Changing an antibody Fv against general stress protein 14

A lone tryptophan stood out among the charged and small residues at this site on bacterial general stress protein 14. All structures and outcomes here came from computation, and none was tested by experiment.

Target: MVKESDVCLKTLVVVAHPNLQQSRVNKRWVEELRKHSGEVTVHDLYGAYPEKVLDIGREQALLAECERLVLQFPLQWYSTPPLLKQWLDEVFTTAWLFGPGGKAVAGKELLLAVSIGGAEETYEAGGLIGYTISELTRPLQAFANQIGMTMLPHFKFHGANQAADEQIESSAERYVRHILTPELDPRIARQRMLNEMKQKMQATL

Starting Fv: VH: EVQLVESGGGLVQPGGSLRLSCAASGYDVSRYRMHWVRQAPGKGLEWVGYNIDYRLRENYNEKFKGRFTISSDKSKNTAYLQMNSLRAEDTAVYYCSRGRGVRYLSYWGQGTLVTVSS VL: DIQMTQSPSSLSASVGDRVTITCRASQAIGYVLAWYQQKPGKAPKLLIYSASNLETGVPSRFSGSGSGTDFTLTISSLQPEDFATYYCQEGFSQDLTFGQGTKVEIK

Folding the sequences together gives this model.
Amino acid sequence: MVKESDVCLKTLVVVAHPNLQQSRVNKRWVEELRKHSGEVTVHDLYGAYPEKVLDIGREQALLAECERLVLQFPLQWYSTPPLLKQWLDEVFTTAWLFGPGGKAVAGKELLLAVSIGGAEETYEAGGLIGYTISELTRPLQAFANQIGMTMLPHFKFHGANQAADEQIESSAERYVRHILTPELDPRIARQRMLNEMKQKMQATL
Amino acid sequence: EVQLVESGGGLVQPGGSLRLSCAASGYDVSRYRMHWVRQAPGKGLEWVGYNIDYRLRENYNEKFKGRFTISSDKSKNTAYLQMNSLRAEDTAVYYCSRGRGVRYLSYWGQGTLVTVSS
Amino acid sequence: DIQMTQSPSSLSASVGDRVTITCRASQAIGYVLAWYQQKPGKAPKLLIYSASNLETGVPSRFSGSGSGTDFTLTISSLQPEDFATYYCQEGFSQDLTFGQGTKVEIK
Repeated sequence: MVKESDVCLKTLVVVAHPNLQQSRVNKRWVEELRKHSGEVTVHDLYGAYPEKVLDIGREQALLAECERLVLQFPLQWYSTPPLLKQWLDEVFTTAWLFGPGGKAVAGKELLLAVSIGGAEETYEAGGLIGYTISELTRPLQAFANQIGMTMLPHFKFHGANQAADEQIESSAERYVRHILTPELDPRIARQRMLNEMKQKMQATL
Repeated sequence: EVQLVESGGGLVQPGGSLRLSCAASGYDVSRYRMHWVRQAPGKGLEWVGYNIDYRLRENYNEKFKGRFTISSDKSKNTAYLQMNSLRAEDTAVYYCSRGRGVRYLSYWGQGTLVTVSS
Repeated sequence: DIQMTQSPSSLSASVGDRVTITCRASQAIGYVLAWYQQKPGKAPKLLIYSASNLETGVPSRFSGSGSGTDFTLTISSLQPEDFATYYCQEGFSQDLTFGQGTKVEIK
């Protein structure tokens, strides 16, 4: 058992890859995450539910323990893999989110970690796809807004189909550094700066 | 090693105010939720609320909203419970506690007694 | 408001006895339940988290079970140091609620 007495479940990474063991990028990212088991819980969604029948109570328990939720997935047809969509639909029940004792996820942080097969320039104006990743993930932003979660800056890795091994290795280090950064929300950084300015004004009065 | 030490308890008159401190060591107080839990003499445990400094968020048991405020000061690695408009029923031992994550309280201070009496 | 009701409120038992304490939630809370031990004059000590996971350093004679609304703490063979008050606690949302406690006394 890995440090179960000292386990800090601050970050939950829900990995939704239909064939994780065949993925060069997503598999490598999971391997790097597992080096940080004291701060990160890795939840392989497809591995846990081969029959695609979710244990809603267990999923809600994982979510309730985290401060930051990371959705790690390959972009598939400009969206999430289907089991991730099912997870969003079934686990986030109205009774849990808004019922008695409700505020289940309010103020928790949400972050997307997306691998994209195509090059970054194809996901820009004038590119072959012509839509940015931010545009294609707007439904997830709307989801976060509705349930009271704070959307953080995403982690993206383009060119996953053609990436060299050293690019994938570099991405894994950058990924972990990104999701483990404590104050990743620029809105909190701004508010803290304003609070410090207010304290200085009060001290001079 | 994580340690939590409460201080600031004592005797206060009804309607008065008191600020409790929870000095933390072995970790950064701004990175984890700090919970406050109280226990009236001979009674059970009652959750007061928490703050989480790095997200500038607080959450309170509805019973205490408007009277109690939880805060922390990263530079002193200390959390605070400000109690206002105190009543006799607020007499209790007050604990600060940090979870192993969000809600399972694995680290506790020794408690500090607050007595609200004329 | 989730309410947590423990049974019994108190019990007397002898060293070596099997002791069972129950906790009922007013609504389903999945597995989001902890058990604490508290001795007089001391802070509570976490025994069980997530309904059935044993905290490090807690003897294996302690076990937890249940899900949904009904939960059980079992001490398989009561020892002299186990005479204490036991609390369950839910954290299904971001508010925490404790049960009223179960006092385990030496017979």

H: and L: mark the binder's heavy and light chains, and residues without a prefix are the target's. Numbering runs sequentially along each chain. Each mutant was built on, and compared with, the best design so far, called the parent.

1. H:G101->T/L:V32->M changed a CDR-H3 glycine that grazed E65 and a CDR-L1 valine that rested on A61. With these changes, predicted binding was better, and the mutant became the parent. The threonine hydrogen-bonded to E65, while the methionine lay against Q60 and A64. A hydroxyl suits a carboxylate, and a long nonpolar chain can spread along a helix, so either may have helped.

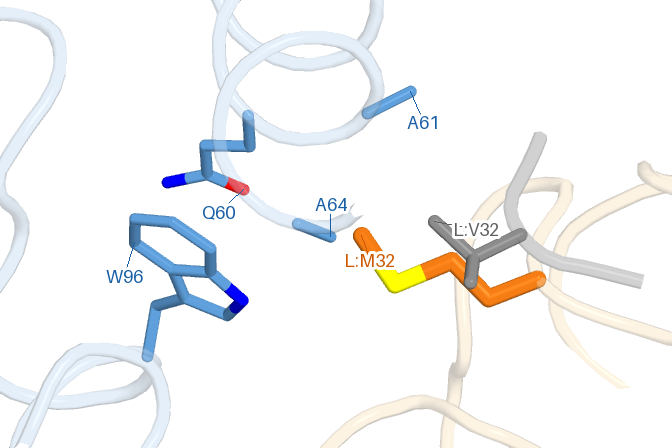
L:V32->M beside Q60, A61, A64 and W96, with the old side chain gray, the new one orange and target residues blue. Dashes in these pictures mark polar contacts in a single prediction; a bond that most other predictions lack is treated as absent in the text.

2. In H:R33->F/L:S52->D/L:F92->Y, the CDR-H1 arginine had formed a salt bridge with E67 near the like-charged K108, the CDR-L2 serine had no lasting contact, and the CDR-L3 phenylalanine lay against W96. Computed binding strength seemed level with the parent, which was kept. In a shifted pose, H:F33 touched E67 without a charge to offer, L:D52 paired with R58, and L:Y92 added hydrogen bonds with W96. Light-chain gains may have offset the lost salt bridge.

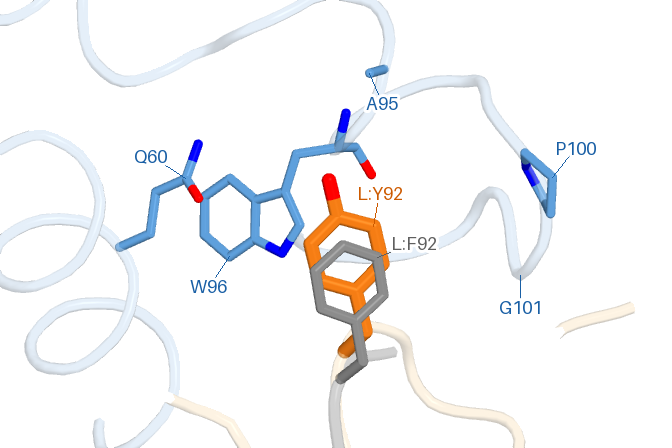
L:F92->Y with Q60, A95, W96, P100 and G101.

3. H:V102->D/H:Y104->R replaced a CDR-H3 valine lying against E65 and E67 and a tyrosine touching E65. The model expected binding to fall sharply. The pose moved, H:D102 sat close to E65, and H:R104 found no stable partner. Repulsion between the two carboxylates was a likely cause.

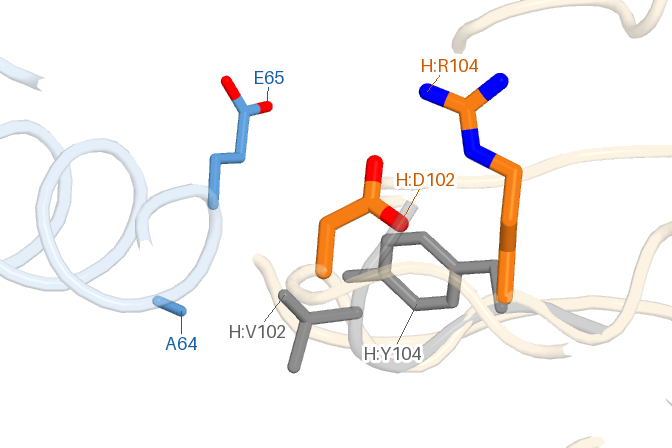
H:V102->D/H:Y104->R near A64 and E65, with the old binder laid onto the new pose.

4. H:G26->S/H:Y104->N altered a CDR-H1 glycine with no regular target contact and the tyrosine against E65. Under these changes, the predicted interaction was essentially unaffected, and the parent stayed. H:S26 remained unengaged, while H:N104 hydrogen-bonded to E65. The aromatic ring therefore appeared replaceable.

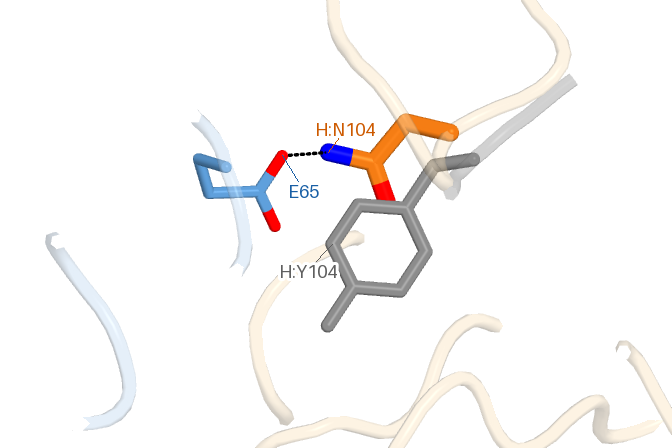
H:Y104->N with E65.

5. H:Y32->Q/H:V102->N exchanged a CDR-H1 tyrosine resting on C8 and the valine against E65 and E67. For this mutant, the modelled strength of binding shrank. H:Q32 touched V7 and C8 and bonded to the V7 backbone, while H:N102 bonded to E67 and the A64 backbone. Polar groups must shed water to form such bonds, which may explain why they did not make up for the residues replaced.

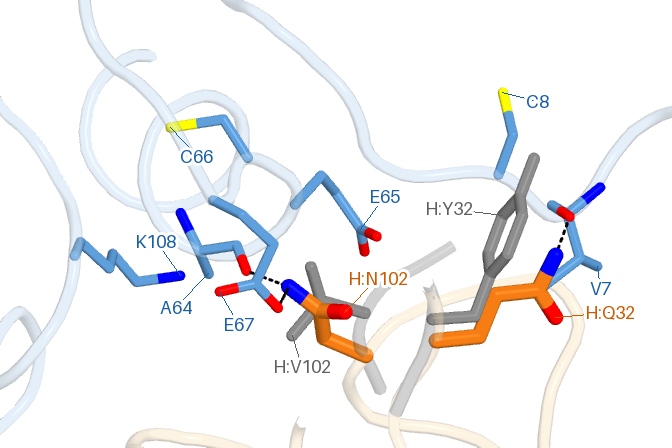
H:Y32->Q/H:V102->N among V7, C8, A64, E65, E67 and neighbours.

6. H:R33->Y/H:V102->P changed the arginine paired with E67 and the valine spanning both glutamates. With this pair in place, binding was predicted to be poorer. The pose shifted, with H:Y33 touching L9 and hydrogen-bonding to E67, and H:P102 retaining contact only with E67. H:R103 also lost its salt bridge to E65. Both glutamates had lost a positive partner, which plausibly contributed.

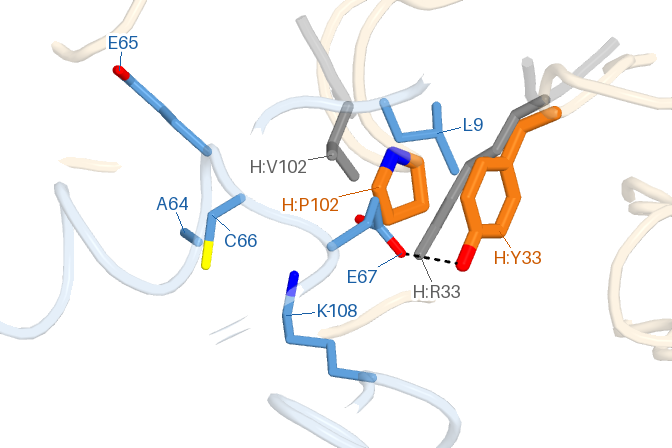
H:R33->Y/H:V102->P with L9, A64, E65, C66, E67 and K108.

7. In H:R55->L/H:V102->A/L:M32->L, the CDR-H2 arginine had paired with E67, bonded to the G107 backbone and touched E109. The valine had covered E65 and E67, and the methionine Q60 and A64. Predicted binding strength came out lower than for the parent. H:L55 touched I188 instead, H:A102 only skimmed the surface, and L:L32 kept just A64. The salt bridge from H:R103 to E65 disappeared too. Lost charge pairing and shorter reach could both have mattered.

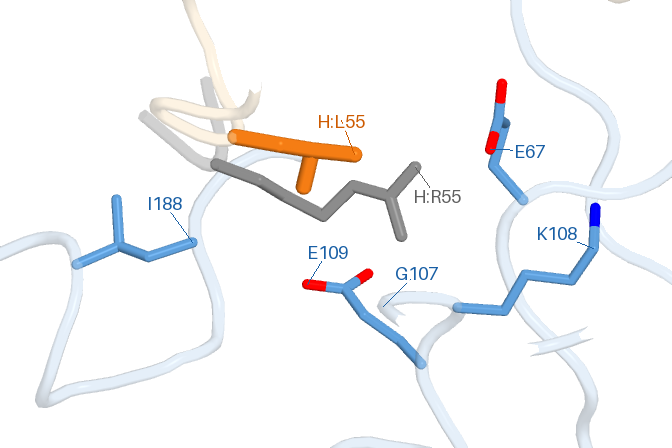
H:R55->L with E67, G107, K108, E109 and I188.

8. H:Y32->P/H:V102->F replaced the tyrosine on C8 and the valine on E65 and E67. The model expected a steep fall in binding. H:P32 scarcely reached C8, whereas H:F102 lay across E65, C66 and E67. The contacts alone did not explain so large a drop, though proline may have strained CDR-H1, or the ring may have been too bulky.

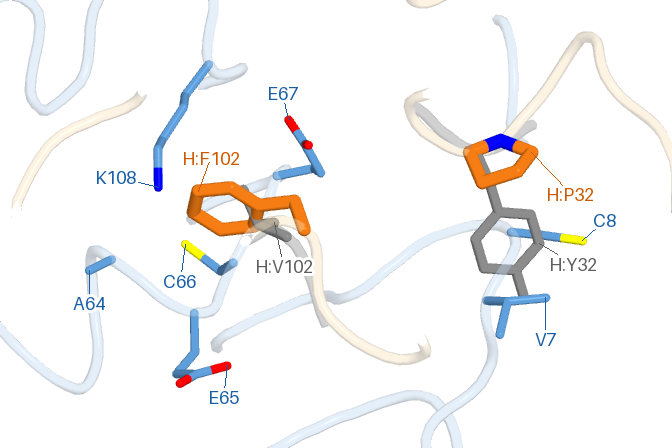
H:Y32->P/H:V102->F among V7, C8, E65, C66, E67 and neighbours.

9. H:R33->K/L:S50->L changed the arginine that rested on and paired with E67, along with a CDR-L2 serine that brushed E65. In this mutant, the computed interaction was disfavoured. H:K33 kept the salt bridge but not the close packing, and H:L50's light-chain namesake in the starting sequence was replaced to little effect on contacts. H:V102 came away from E67, and H:R103 loosened against E65. Charge alone perhaps did not reproduce arginine's fit, though the leucine could also have been responsible.

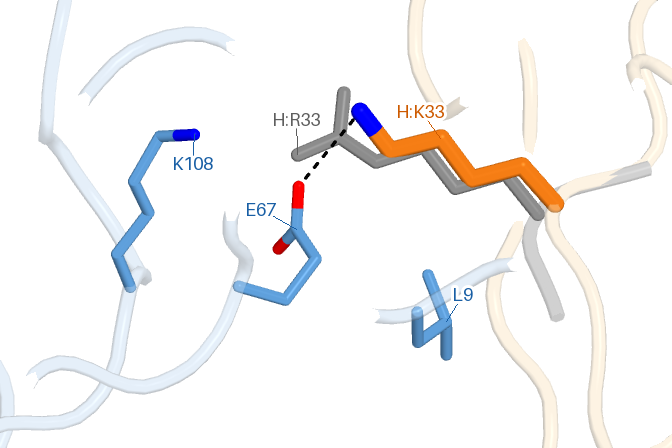
H:R33->K with L9, E67 and K108.

10. H:G26->S/H:Y107->L altered the unengaged glycine and a CDR-H3 tyrosine in faint contact with E4. For this mutant, the predicted strength of binding declined. Neither new residue held on to the target, and H:R103 no longer lay snugly against E65. Since H:S26 had appeared harmless in mutant 4, the tyrosine may have been supporting its loop, but the contacts left this open.

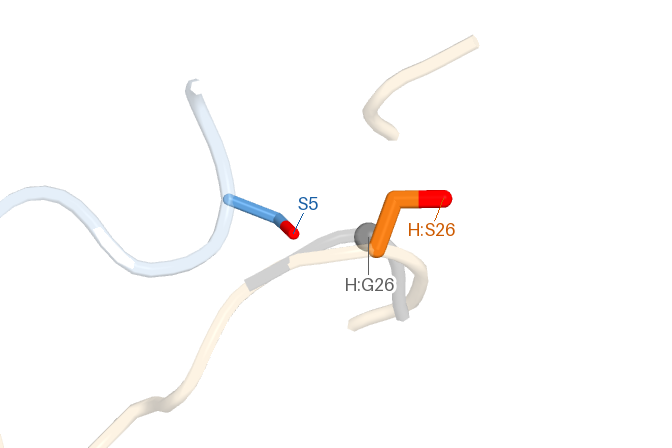
H:G26->S with S5.

11. H:R55->K/H:Y104->R/L:F92->Y changed the arginine contacting E67, G107 and E109, the tyrosine on E65 and the phenylalanine on W96. With these changes, binding was predicted to be better, and the mutant became the parent. H:K55 preserved the E67 salt bridge and the G107 backbone bond, H:R104 only grazed E65, and L:Y92 stayed against W96 while bonding to it through its own backbone. L:Y31 also settled on G57 and R58, and H:T101 on K10. The gain may have come from wider contact with charge pairing intact. The presence of H:R104 here also pointed to the aspartate as the likelier problem in mutant 3.

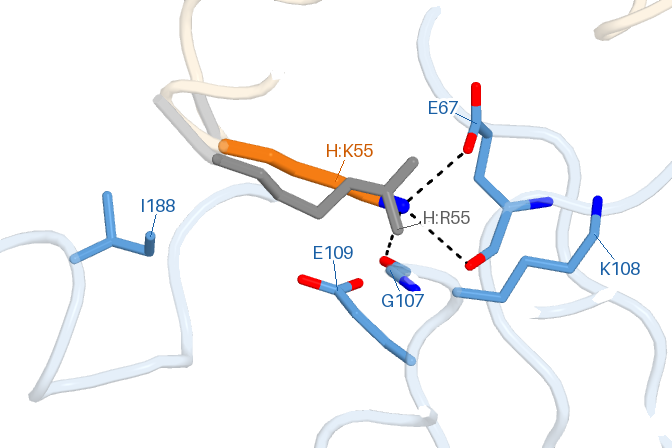
H:R55->K with E67, G107, K108, E109 and I188.

12. H:R33->S/H:Y54->P removed the arginine paired with E67 and a CDR-H2 tyrosine that touched L9 and bonded through its backbone to R192. Modelled binding strength seemed far lower than for the parent. H:S33 made no lasting contact, H:P54 only brushed E183, I188 and R192, and H:K55 lost its bond to G107. Serine lacks arginine's reach and charge, and proline has no backbone NH to donate, so both were plausible causes.

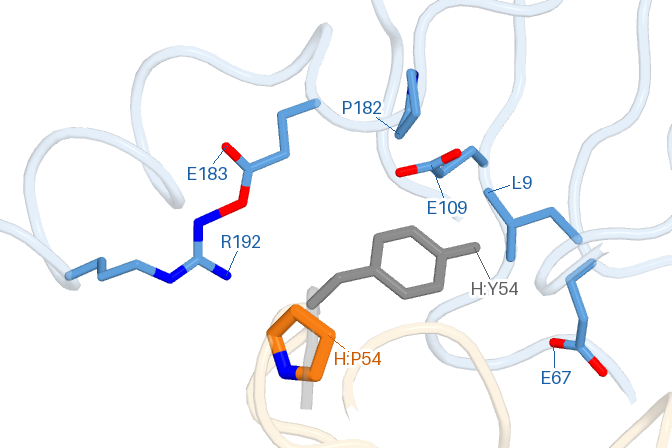
H:Y54->P with L9, E67, E109, P182, E183 and R192.

13. In H:R31->I/H:R33->Q/L:M32->T, the first arginine had touched C8 and P182, the second had paired with E67, and the methionine had spread over Q60, A61, A64 and W96. The model expected binding to fall a long way. H:I31 kept only C8, H:Q33 offered E67 a neutral hydrogen bond, and L:T32 lost touch with the target. Shortening side chains in both antibody chains probably weakened several parts of the interface together.

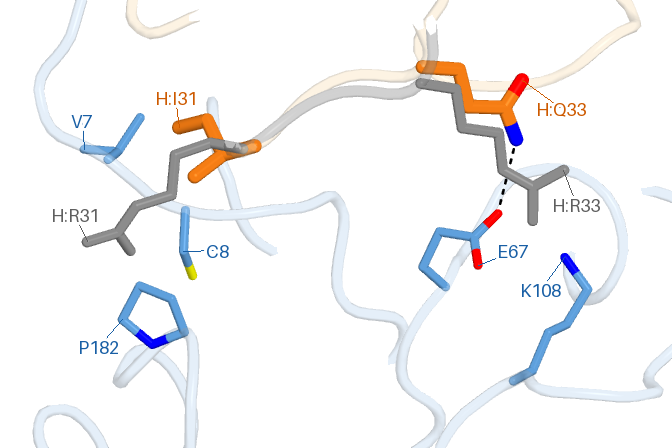
H:R31->I/H:R33->Q with V7, C8, E67, K108 and P182.

14. H:D53->E/L:S52->D changed a CDR-H2 aspartate paired with R192 and the unengaged CDR-L2 serine. Under these changes, the predicted interaction was favoured, and the mutant became the parent. H:E53 kept the salt bridge and bonded to R192 through its backbone as well, while L:D52 paired with R58, as in mutant 2. Matching both target arginines with acids probably helped, although neither change was tested alone.

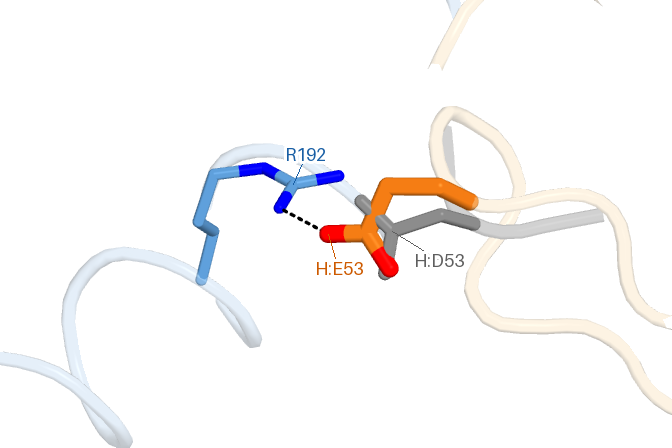
H:D53->E with R192.

Mutant 14 was the best design overall, with a confidently modelled interface and predicted binding far better than at the start. It carried H:D53->E/H:R55->K/H:G101->T/H:Y104->R and L:V32->M/L:S52->D/L:F92->Y.

Final Fv: VH: EVQLVESGGGLVQPGGSLRLSCAASGYDVSRYRMHWVRQAPGKGLEWVGYNIEYKLRENYNEKFKGRFTISSDKSKNTAYLQMNSLRAEDTAVYYCSRGRTVRRLSYWGQGTLVTVSS VL: DIQMTQSPSSLSASVGDRVTITCRASQAIGYMLAWYQQKPGKAPKLLIYSADNLETGVPSRFSGSGSGTDFTLTISSLQPEDFATYYCQEGYSQDLTFGQGTKVEIK

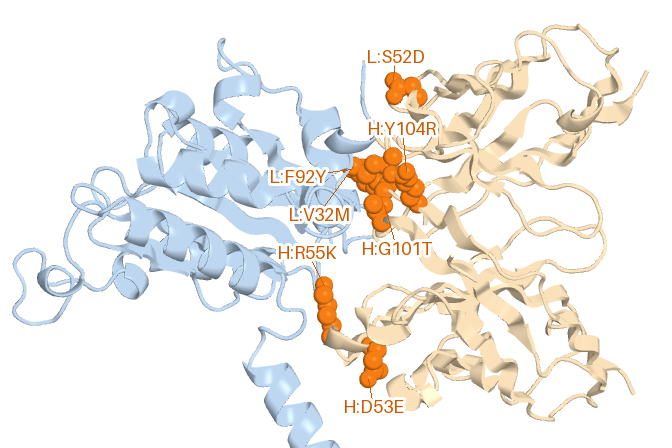
The whole final complex, with the target pale blue, the binder pale orange and side chains that differ from the start as orange spheres.

The predictions favoured a binder built around E65 and E67, with the caveat that changes were always made in groups. E67 was best met by arginine at H:33 and a positive residue at H:55. E65 suited a hydrogen-bonding threonine at H:101, with H:R103 alongside and a compact valine at H:102 spanning both glutamates. H:104 was more permissive. On the flanks, the models preferred acids at H:53 and L:52 for R192 and R58, a long methionine at L:32 along Q60 to A64, and an aromatic ring at L:92 against W96. They argued against an acid beside E65, prolines at H:32, H:54 or H:102, any of the tested replacements for H:V102, and giving up the salt bridges to E67.